# Designing a minibinder against the toxin RelE

A histidine on a β-strand of the addiction module toxin RelE marked the middle of the binding site, offering both a backbone for hydrogen bonding and a ring for packing. Around it lay acidic helices, a small hydrophobic patch and an aspartate-rich tail. All structures and binding effects described here were predicted by computer, and none was measured.

The target sequence was: MKKYKIYHSARFDGELAKFDLDFQRRVDKIEGQLVDNPYTGDPLNVKWFREKRIGKYRVYYLIYEDFSAVFMVGISEKKDQQRVINTIRLMFDFFKKEIGDLFDDKDIT

The starting binder, 90 residues long, was: MSFTPEEYLEVLKDMGEDLELDLIIIRREGSDNFLVIKDGKPYLFNASNNKDILKKIKEIVDGDYVISFFTYRKDGKTFYVFRIRKLEKQ

Modelled complex:
Amino acid sequence: MKKYKIYHSARFDGELAKFDLDFQRRVDKIEGQLVDNPYTGDPLNVKWFREKRIGKYRVYYLIYEDFSAVFMVGISEKKDQQRVINTIRLMFDFFKKEIGDLFDDKDIT
Amino acid sequence: MSFTPEEYLEVLKDMGEDLELDLIIIRREGSDNFLVIKDGKPYLFNASNNKDILKKIKEIVDGDYVISFFTYRKDGKTFYVFRIRKLEKQ
């Protein structure tokens, strides 16, 4: 059974820190589910960009299948959803660079 | 190039990381080593890339975990920082 590793972007950590402990525990529960199957979230145009719901909030993540990695990238209220989704889309190249730094560091010879 | 434990600890202090509460790992971009802070104690390990760090995390942590990954730039230097938190069984 394939398992995925959960990564937080710095942006996601900064946003998550503003929430109370109950919300953070609910995020932990979602992440536990994503370890086993990250495709349970609702797709946002492409299958590797998805959301999960926590009450009036949405948590957003990217799936990097080649690395078996889930990258938590944002949180919004439902009312701000489209604006935050658009922001994350504009940041796809930035997140690609972060994952590249994480997994494909340059050799030292 | 190698960084000393003291140099790595200075960077983590500048960032404001709470070294007593977390499992934290730091590596300077291009260096041949990294520092692990576990239970407030520093340990130095060799690495040629960040994949060696990911392997070390898997050795240290039982079960599922979350990695907070960020880069920190200071004085023209880039540091990769990993904060690891264990996922508790639901």

The binder's fourth strand paired with the target's strand, binder I67 bonding to the backbone of target I6 and H8, and binder F69 to that of H8. Binder F69 and F82 rested against target L102, and binder L54 against target F103. Among the charged contacts, binder R83 reached target D13 and binder R85 reached target D28 and E31. Every mutation below was made in the binder, and each variant was compared with the parent sequence, meaning the best design up to that point.

Variant 1. S48K, K58E and T71R gave a better predicted binder. On the fourth strand, T71 had only grazed target D101, whereas the longer, positive arginine formed salt bridges with target E98 and D101. In the second helix, K58 had lacked a steady partner, and glutamate paired with target K5. Loop residue 48 went from glancing contact to lying against target D107 and bonding to the backbone of target I108. Better charge matching probably helped, although no mutation could be credited alone. All three were carried forward.

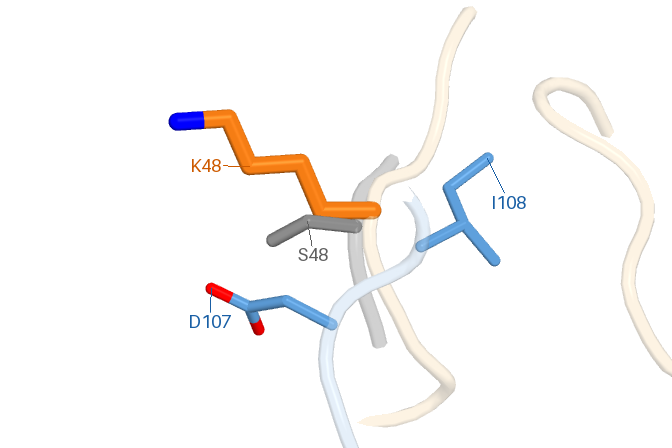
S48K is shown with target D107 and I108, with the old side chain in gray, the new one in orange and target residues in blue. Here and below, any dashes link polar atoms that lie close in one sampled model; the discussion ignores those that don't recur across predictions.

Variant 2. For Y65E, V66E and F69R, the computed verdict was that binding worsened greatly. These fourth-strand residues had lain against the target, Y65 on target K5, V66 on target I6 and H8, and F69 on target D101 and L102. The variant could not be placed reliably, perhaps because charged groups are costly to bury where nonpolar surfaces had met. The parent sequence was kept.

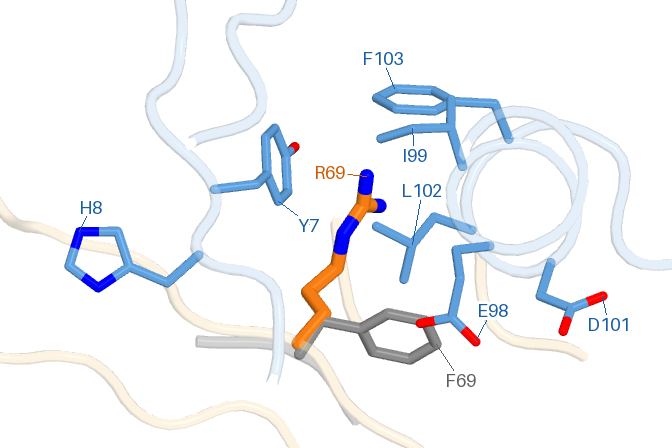
F69R is laid onto the earlier design's pose, among target Y7, H8, E98, I99, D101, L102 and F103.

Variant 3. With N50A, S68H and L87N, predicted binding went down sharply. Binder N50 had hydrogen-bonded to the backbone of target D101, binder S68 had bonded to target D13, and binder L87 had leaned on target D28 and E31. Alanine cannot make a side-chain hydrogen bond, histidine is much bulkier than serine, and asparagine offers little nonpolar surface. Any of these might have mattered, but no dependable complex emerged, and the mutations were dropped.

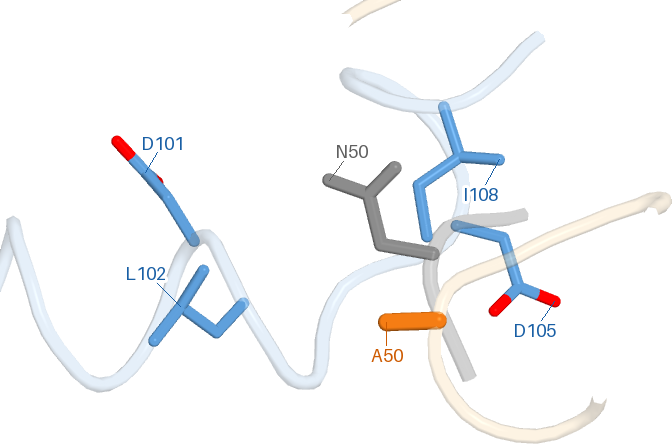
N50A is shown with target D101, L102, D105 and I108.

Variant 4. The F69L mutant was expected to bind more avidly than the parent sequence. Phenylalanine had contacted target D101 and L102, while leucine settled among target Y7, F71 and L102. The backbone bond to target H8 remained, and another formed with target A10. The smaller, more flexible side chain apparently suited this hydrophobic pocket better than a flat ring. F69L was adopted.

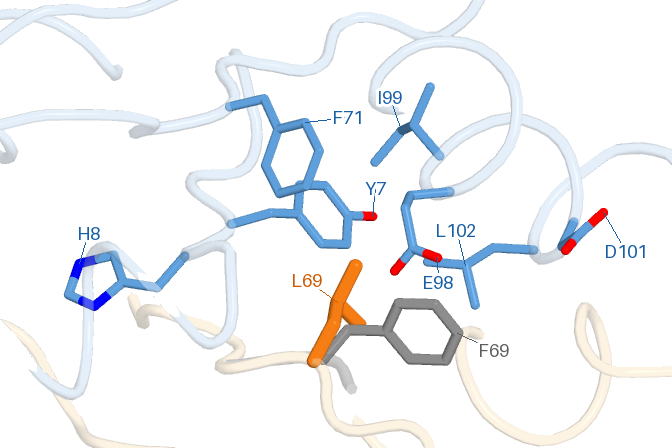
F69L is shown among target Y7, H8, F71, E98, I99, D101 and L102.

Variant 5. Together, R27N, R83Q and L87K pushed predicted binding far downward. Neutral amides replaced the arginines that had formed salt bridges with target D105 and D13, respectively, and lysine replaced the loop leucine beside target D28 and E31. Lost charge pairing was a plausible cause, though the variant's placement was too uncertain to reveal its contacts. The parent sequence stood.

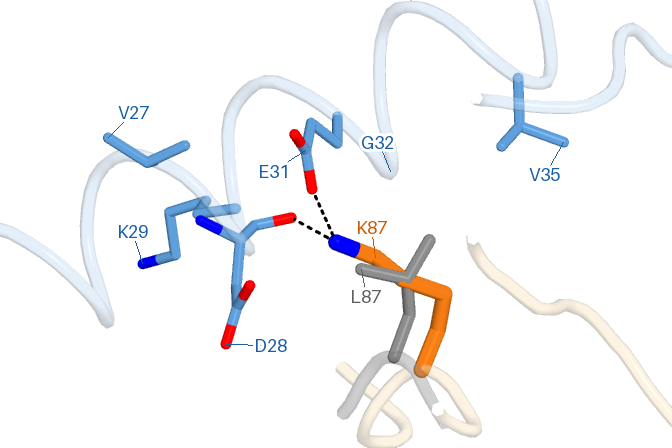
L87K is shown with target V27, D28, K29, E31, G32 and V35.

Variant 6. With Y65I, F82M and R83G, modelled binding came out much weaker than for the parent sequence. Binder Y65 had lain along target K5, while on the fifth strand F82 had covered target L102 and R83 had paired with target D13. Glycine removed a charge and may also have loosened the strand. No trustworthy arrangement was found to separate these effects, and the variant was set aside.

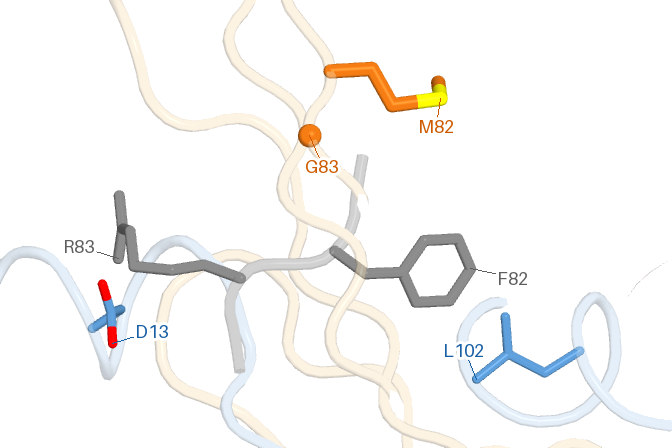
F82M and R83G are laid onto the earlier design's pose, beside target D13 and L102.

Variant 7. L21K, F70S and E88P made a better binder in the prediction. Loop position 21 had no steady target contact before or after. Serine gave up the contacts of F70 with target A10 and D13, and binder L69 lost its backbone bond to A10. Proline rested against target D28, where E88 had made no lasting contact. Removing a negative charge near an acidic helix may have helped, but the contacts alone did not explain the gain. All three mutations entered the parent sequence.

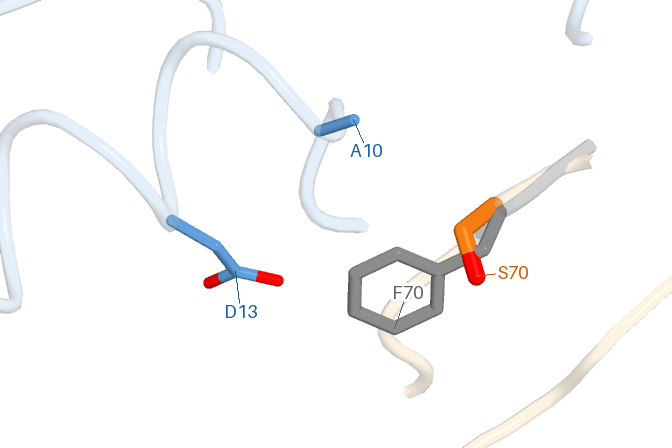
F70S is shown with target A10 and D13.

Variant 8. The computed verdict on N50E, K51R and R85M was much worse binding. Methionine lost the salt bridges from R85 to target D28 and E31. Glutamate at 50 still touched target L102 but lacked the asparagine's hydrogen bonds to target D101 and D105. Arginine at 51 stayed against target F103 and added a bond to its backbone. Elsewhere, salt bridges to target D105 and E98 vanished. A more negative binder probably suited this acidic site poorly, and nothing was retained.

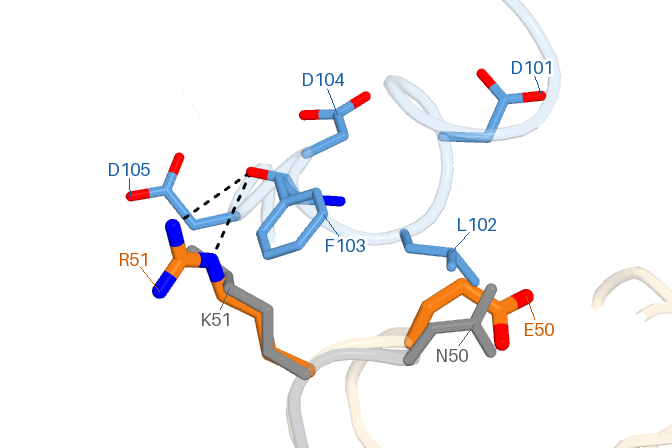
N50E and K51R are shown with target D101, L102, F103, D104 and D105.

Variant 9. With G30M, predicted binding stayed about where it was. The loop glycine had scarcely reached target I108, and methionine packed against it. That residue lies near the end of the target's tail, where an added hydrophobic contact may be worth little. G30 was kept.

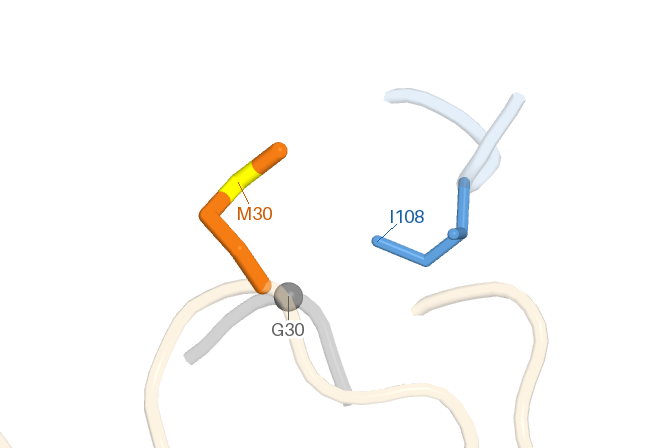
G30M is shown beside target I108.

Variant 10. The E29N, F45Y and R71L mutant was expected to bind less avidly than the parent sequence. Positions 29 and 45 had no steady target contact in either form. Leucine at 71 lost the salt bridges to target E98 and D101, and binder N50 lost its backbone bond to target D105. The missing arginine was the likeliest cause, even though it had sat near the like charge of target K97. The parent sequence was unchanged.

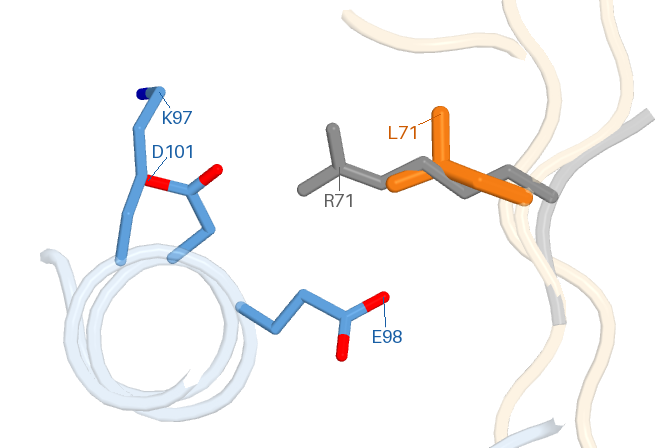
R71L is shown with target K97, E98 and D101.

Variant 11. Y65F, V66I and R71I pushed modelled binding downward. Phenylalanine preserved the contact with target K5, and I66 kept target I6 and H8 while also reaching E31. Isoleucine at 71, however, merely brushed target E98 and formed no salt bridges. Binder L69 also lost touch with target Y7 and F71, and binder N50 lost its bond to target D101. The result again suggested a role for R71 without isolating it, and the variant was discarded.

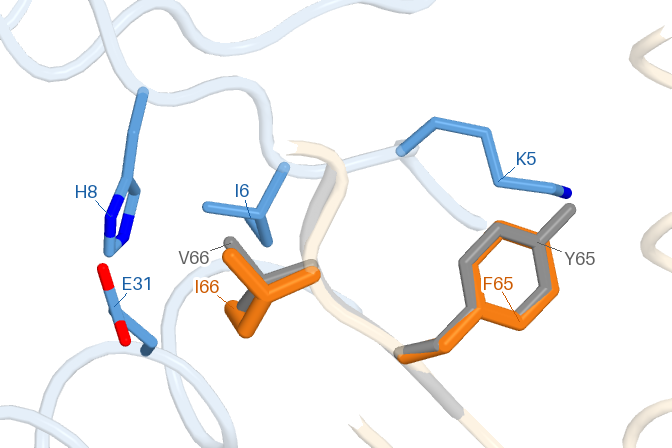
V66I and Y65F are shown with target K5, I6, H8 and E31.

Variant 12. With K51I, predicted binding came out weaker than for the parent sequence. This lysine in the second helix had lain against target F103, whereas isoleucine only skimmed target L102 and F103. The salt bridge between binder D64 and target K3 also disappeared. Lysine's long methylene chain can serve as a packing surface, and reach seemed to matter more here than hydrophobicity. K51 stayed.

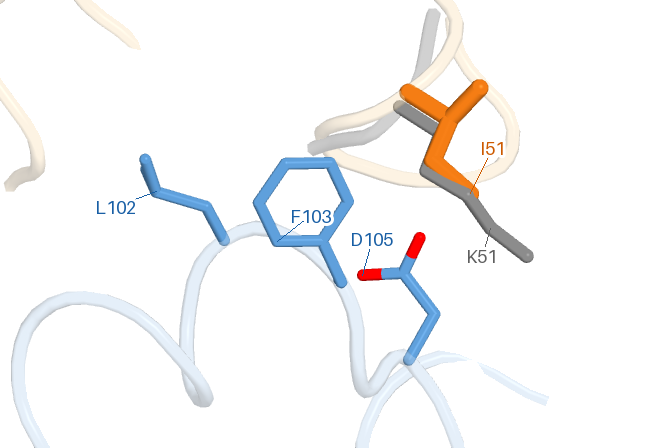
K51I is shown with target L102, F103 and D105.

Variant 13. N49L gave a worse predicted binder. The loop asparagine had sat against target D105 and hydrogen-bonded to target D107. Leucine, similar in size but nonpolar, made only slight contact with target D104. Binder K48 and N50 lost backbone bonds to the tail, and binder R71 lost its bridge to target E98, suggesting that the asparagine helped organize the surrounding interface. N49 was retained.

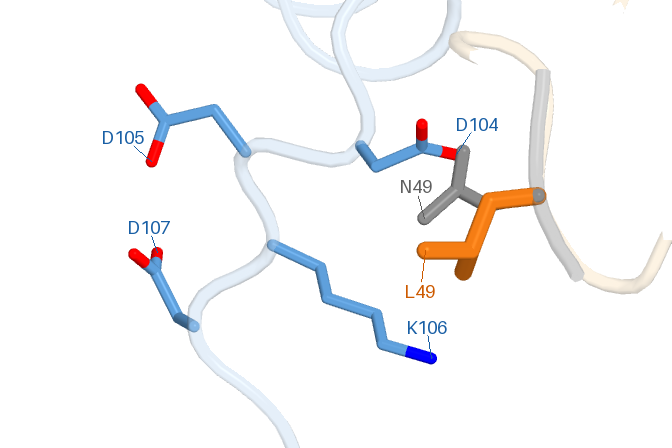
N49L is shown with target D104, D105, K106 and D107.

Variant 14. For Y80R, the computed verdict was improved binding. The fifth-strand tyrosine had hardly met target D101, but arginine formed a salt bridge with it, probably the source of the gain. Contacts with the tail also shifted. Binder R27 moved from target D105 to D107, binder N49 exchanged its bond to target D107 for one to the D105 backbone, and backbone pairing of binder K48 with target I108 gave way to that of binder G30 with target T109. Y80R was carried forward.

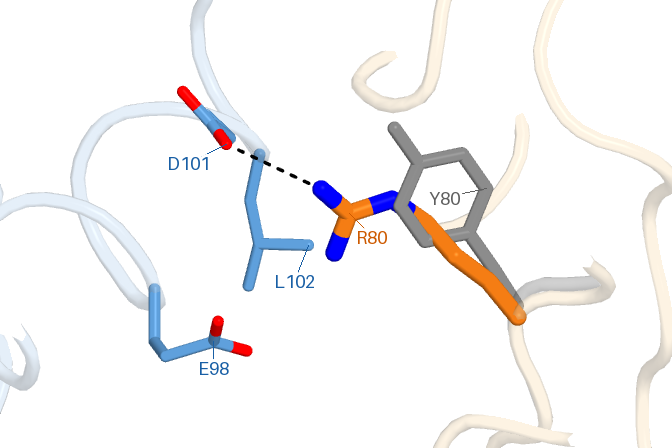
Y80R is shown with target E98, D101 and L102.

Variant 15. With M1Y, R80H and L87K, predicted binding went down steeply. Histidine, shorter and usually neutral, lost the bridge to target D101, and position 1 lost its faint contact with target T109. Several bonds to the tail disappeared, and binder E29 came close to the like charge of target D101. Lysine at 87 did form salt bridges with target D28 and E31, but these evidently could not offset the other changes. The parent sequence was kept.

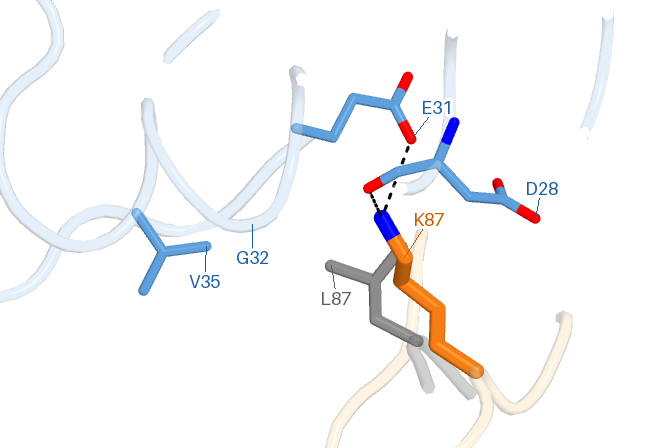
L87K is shown with target D28, E31, G32 and V35.

Variant 16. The K48S, K51D and L54F mutant was expected to bind less avidly than the parent sequence. Position 48 remained marginal, and phenylalanine at 54 contacted target L102 as well as F103. Aspartate at 51 lost both the lysine's packing against target F103 and its salt bridge with target D105. Binder G30 and N49 lost their bonds to the tail, although binder R83 regained target D13. A short acid facing an acidic tail was the likeliest liability, and none of the mutations was kept.

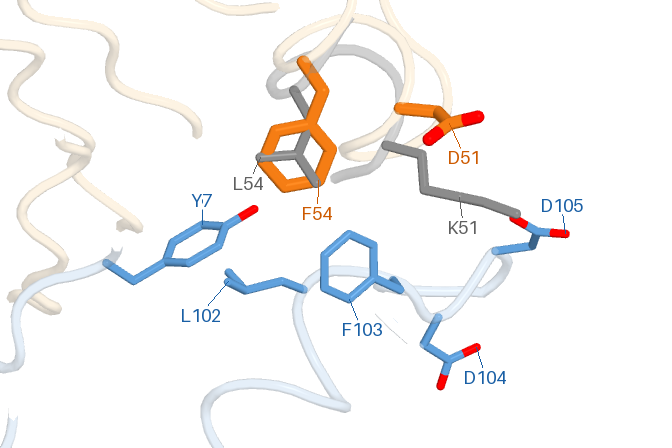
L54F and K51D are shown with target Y7, L102, F103, D104 and D105.

Variant 17. L69I pushed predicted binding essentially nowhere. Isoleucine kept the backbone bond to target H8 and the contacts with target F71 and L102, while losing target Y7. The pocket appeared to accept either aliphatic shape, and L69 remained.

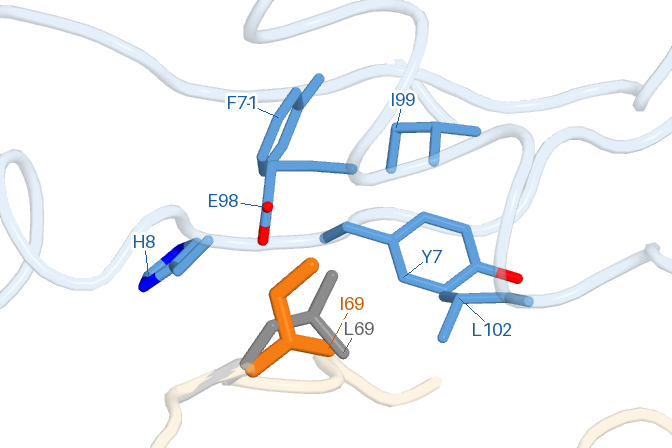
L69I is shown among target Y7, H8, F71, E98, I99 and L102.

Variant 18. With K48S, K51E and R85E, modelled binding came out weaker than for the parent sequence. Serine lost the light contacts of K48 with the tail. Glutamate at 51 still lay against target F103 but could not pair with target D105, and glutamate at 85 lost the bridges to target D28 and E31. Binder R83 again regained target D13, while binder G30 and N49 lost their bonds to the tail. The charge reversals probably dominated, and the parent sequence stood.

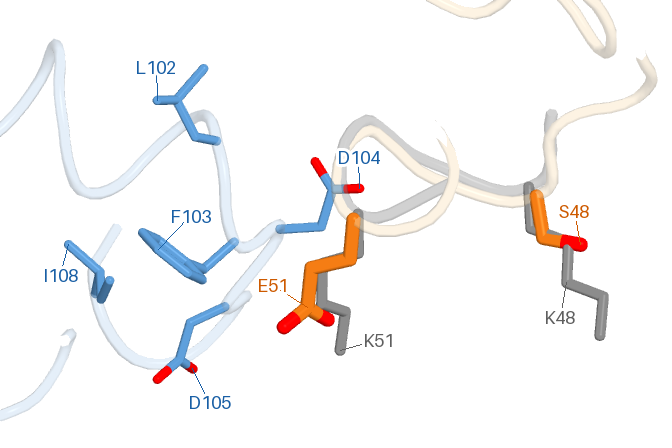
K51E and K48S are shown with target L102, F103, D104, D105 and I108.

The best design overall was variant 14, which was predicted to bind far better than the starting binder. It carried L21K, S48K, K58E, F69L, F70S, T71R, Y80R and E88P.

Its sequence was: MSFTPEEYLEVLKDMGEDLEKDLIIIRREGSDNFLVIKDGKPYLFNAKNNKDILKKIEEIVDGDYVISLSRYRKDGKTFRVFRIRKLPKQ

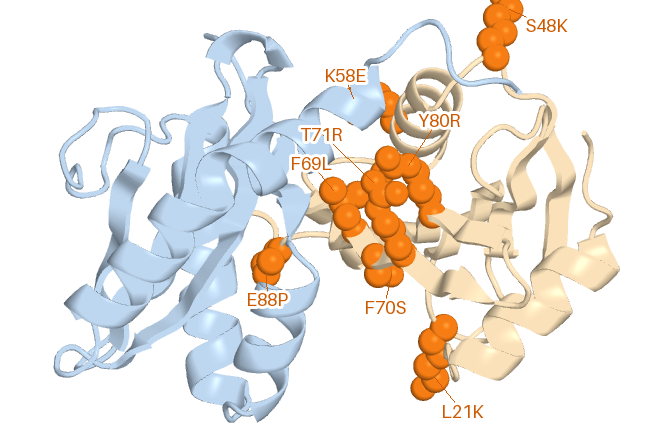
The whole final complex is shown with the target in pale blue, the binder in pale orange and the side chains that differ from the start as orange spheres.

The predictions favored a binder built around strand pairing, with binder I67 and L69 bonded to the target backbone around I6 and H8. Position 69 did better with leucine than with phenylalanine, and isoleucine served about equally well. Nonpolar binder residues completed the core, V66 against target I6 and H8, F82 against target L102, and L54 against target F103.

Around this core, the predictions favored long positive side chains facing the target's acids: arginine at binder 71 and 80 for the helix bearing target E98 and D101, arginine at binder 85 for target D28 and E31, and lysine at binder 51 for target F103 and D105. Binder E58 complemented target K5, and a polar asparagine at binder 49 suited the tail. Single mutations supported the choices at 49, 51, 69 and 80, while the rest were inferred from contacts and grouped changes. The predictions argued against charging the packed face of the fourth strand, placing acids at 50, 51 or 85, and exchanging N49, K51 or R71 for branched hydrophobic residues.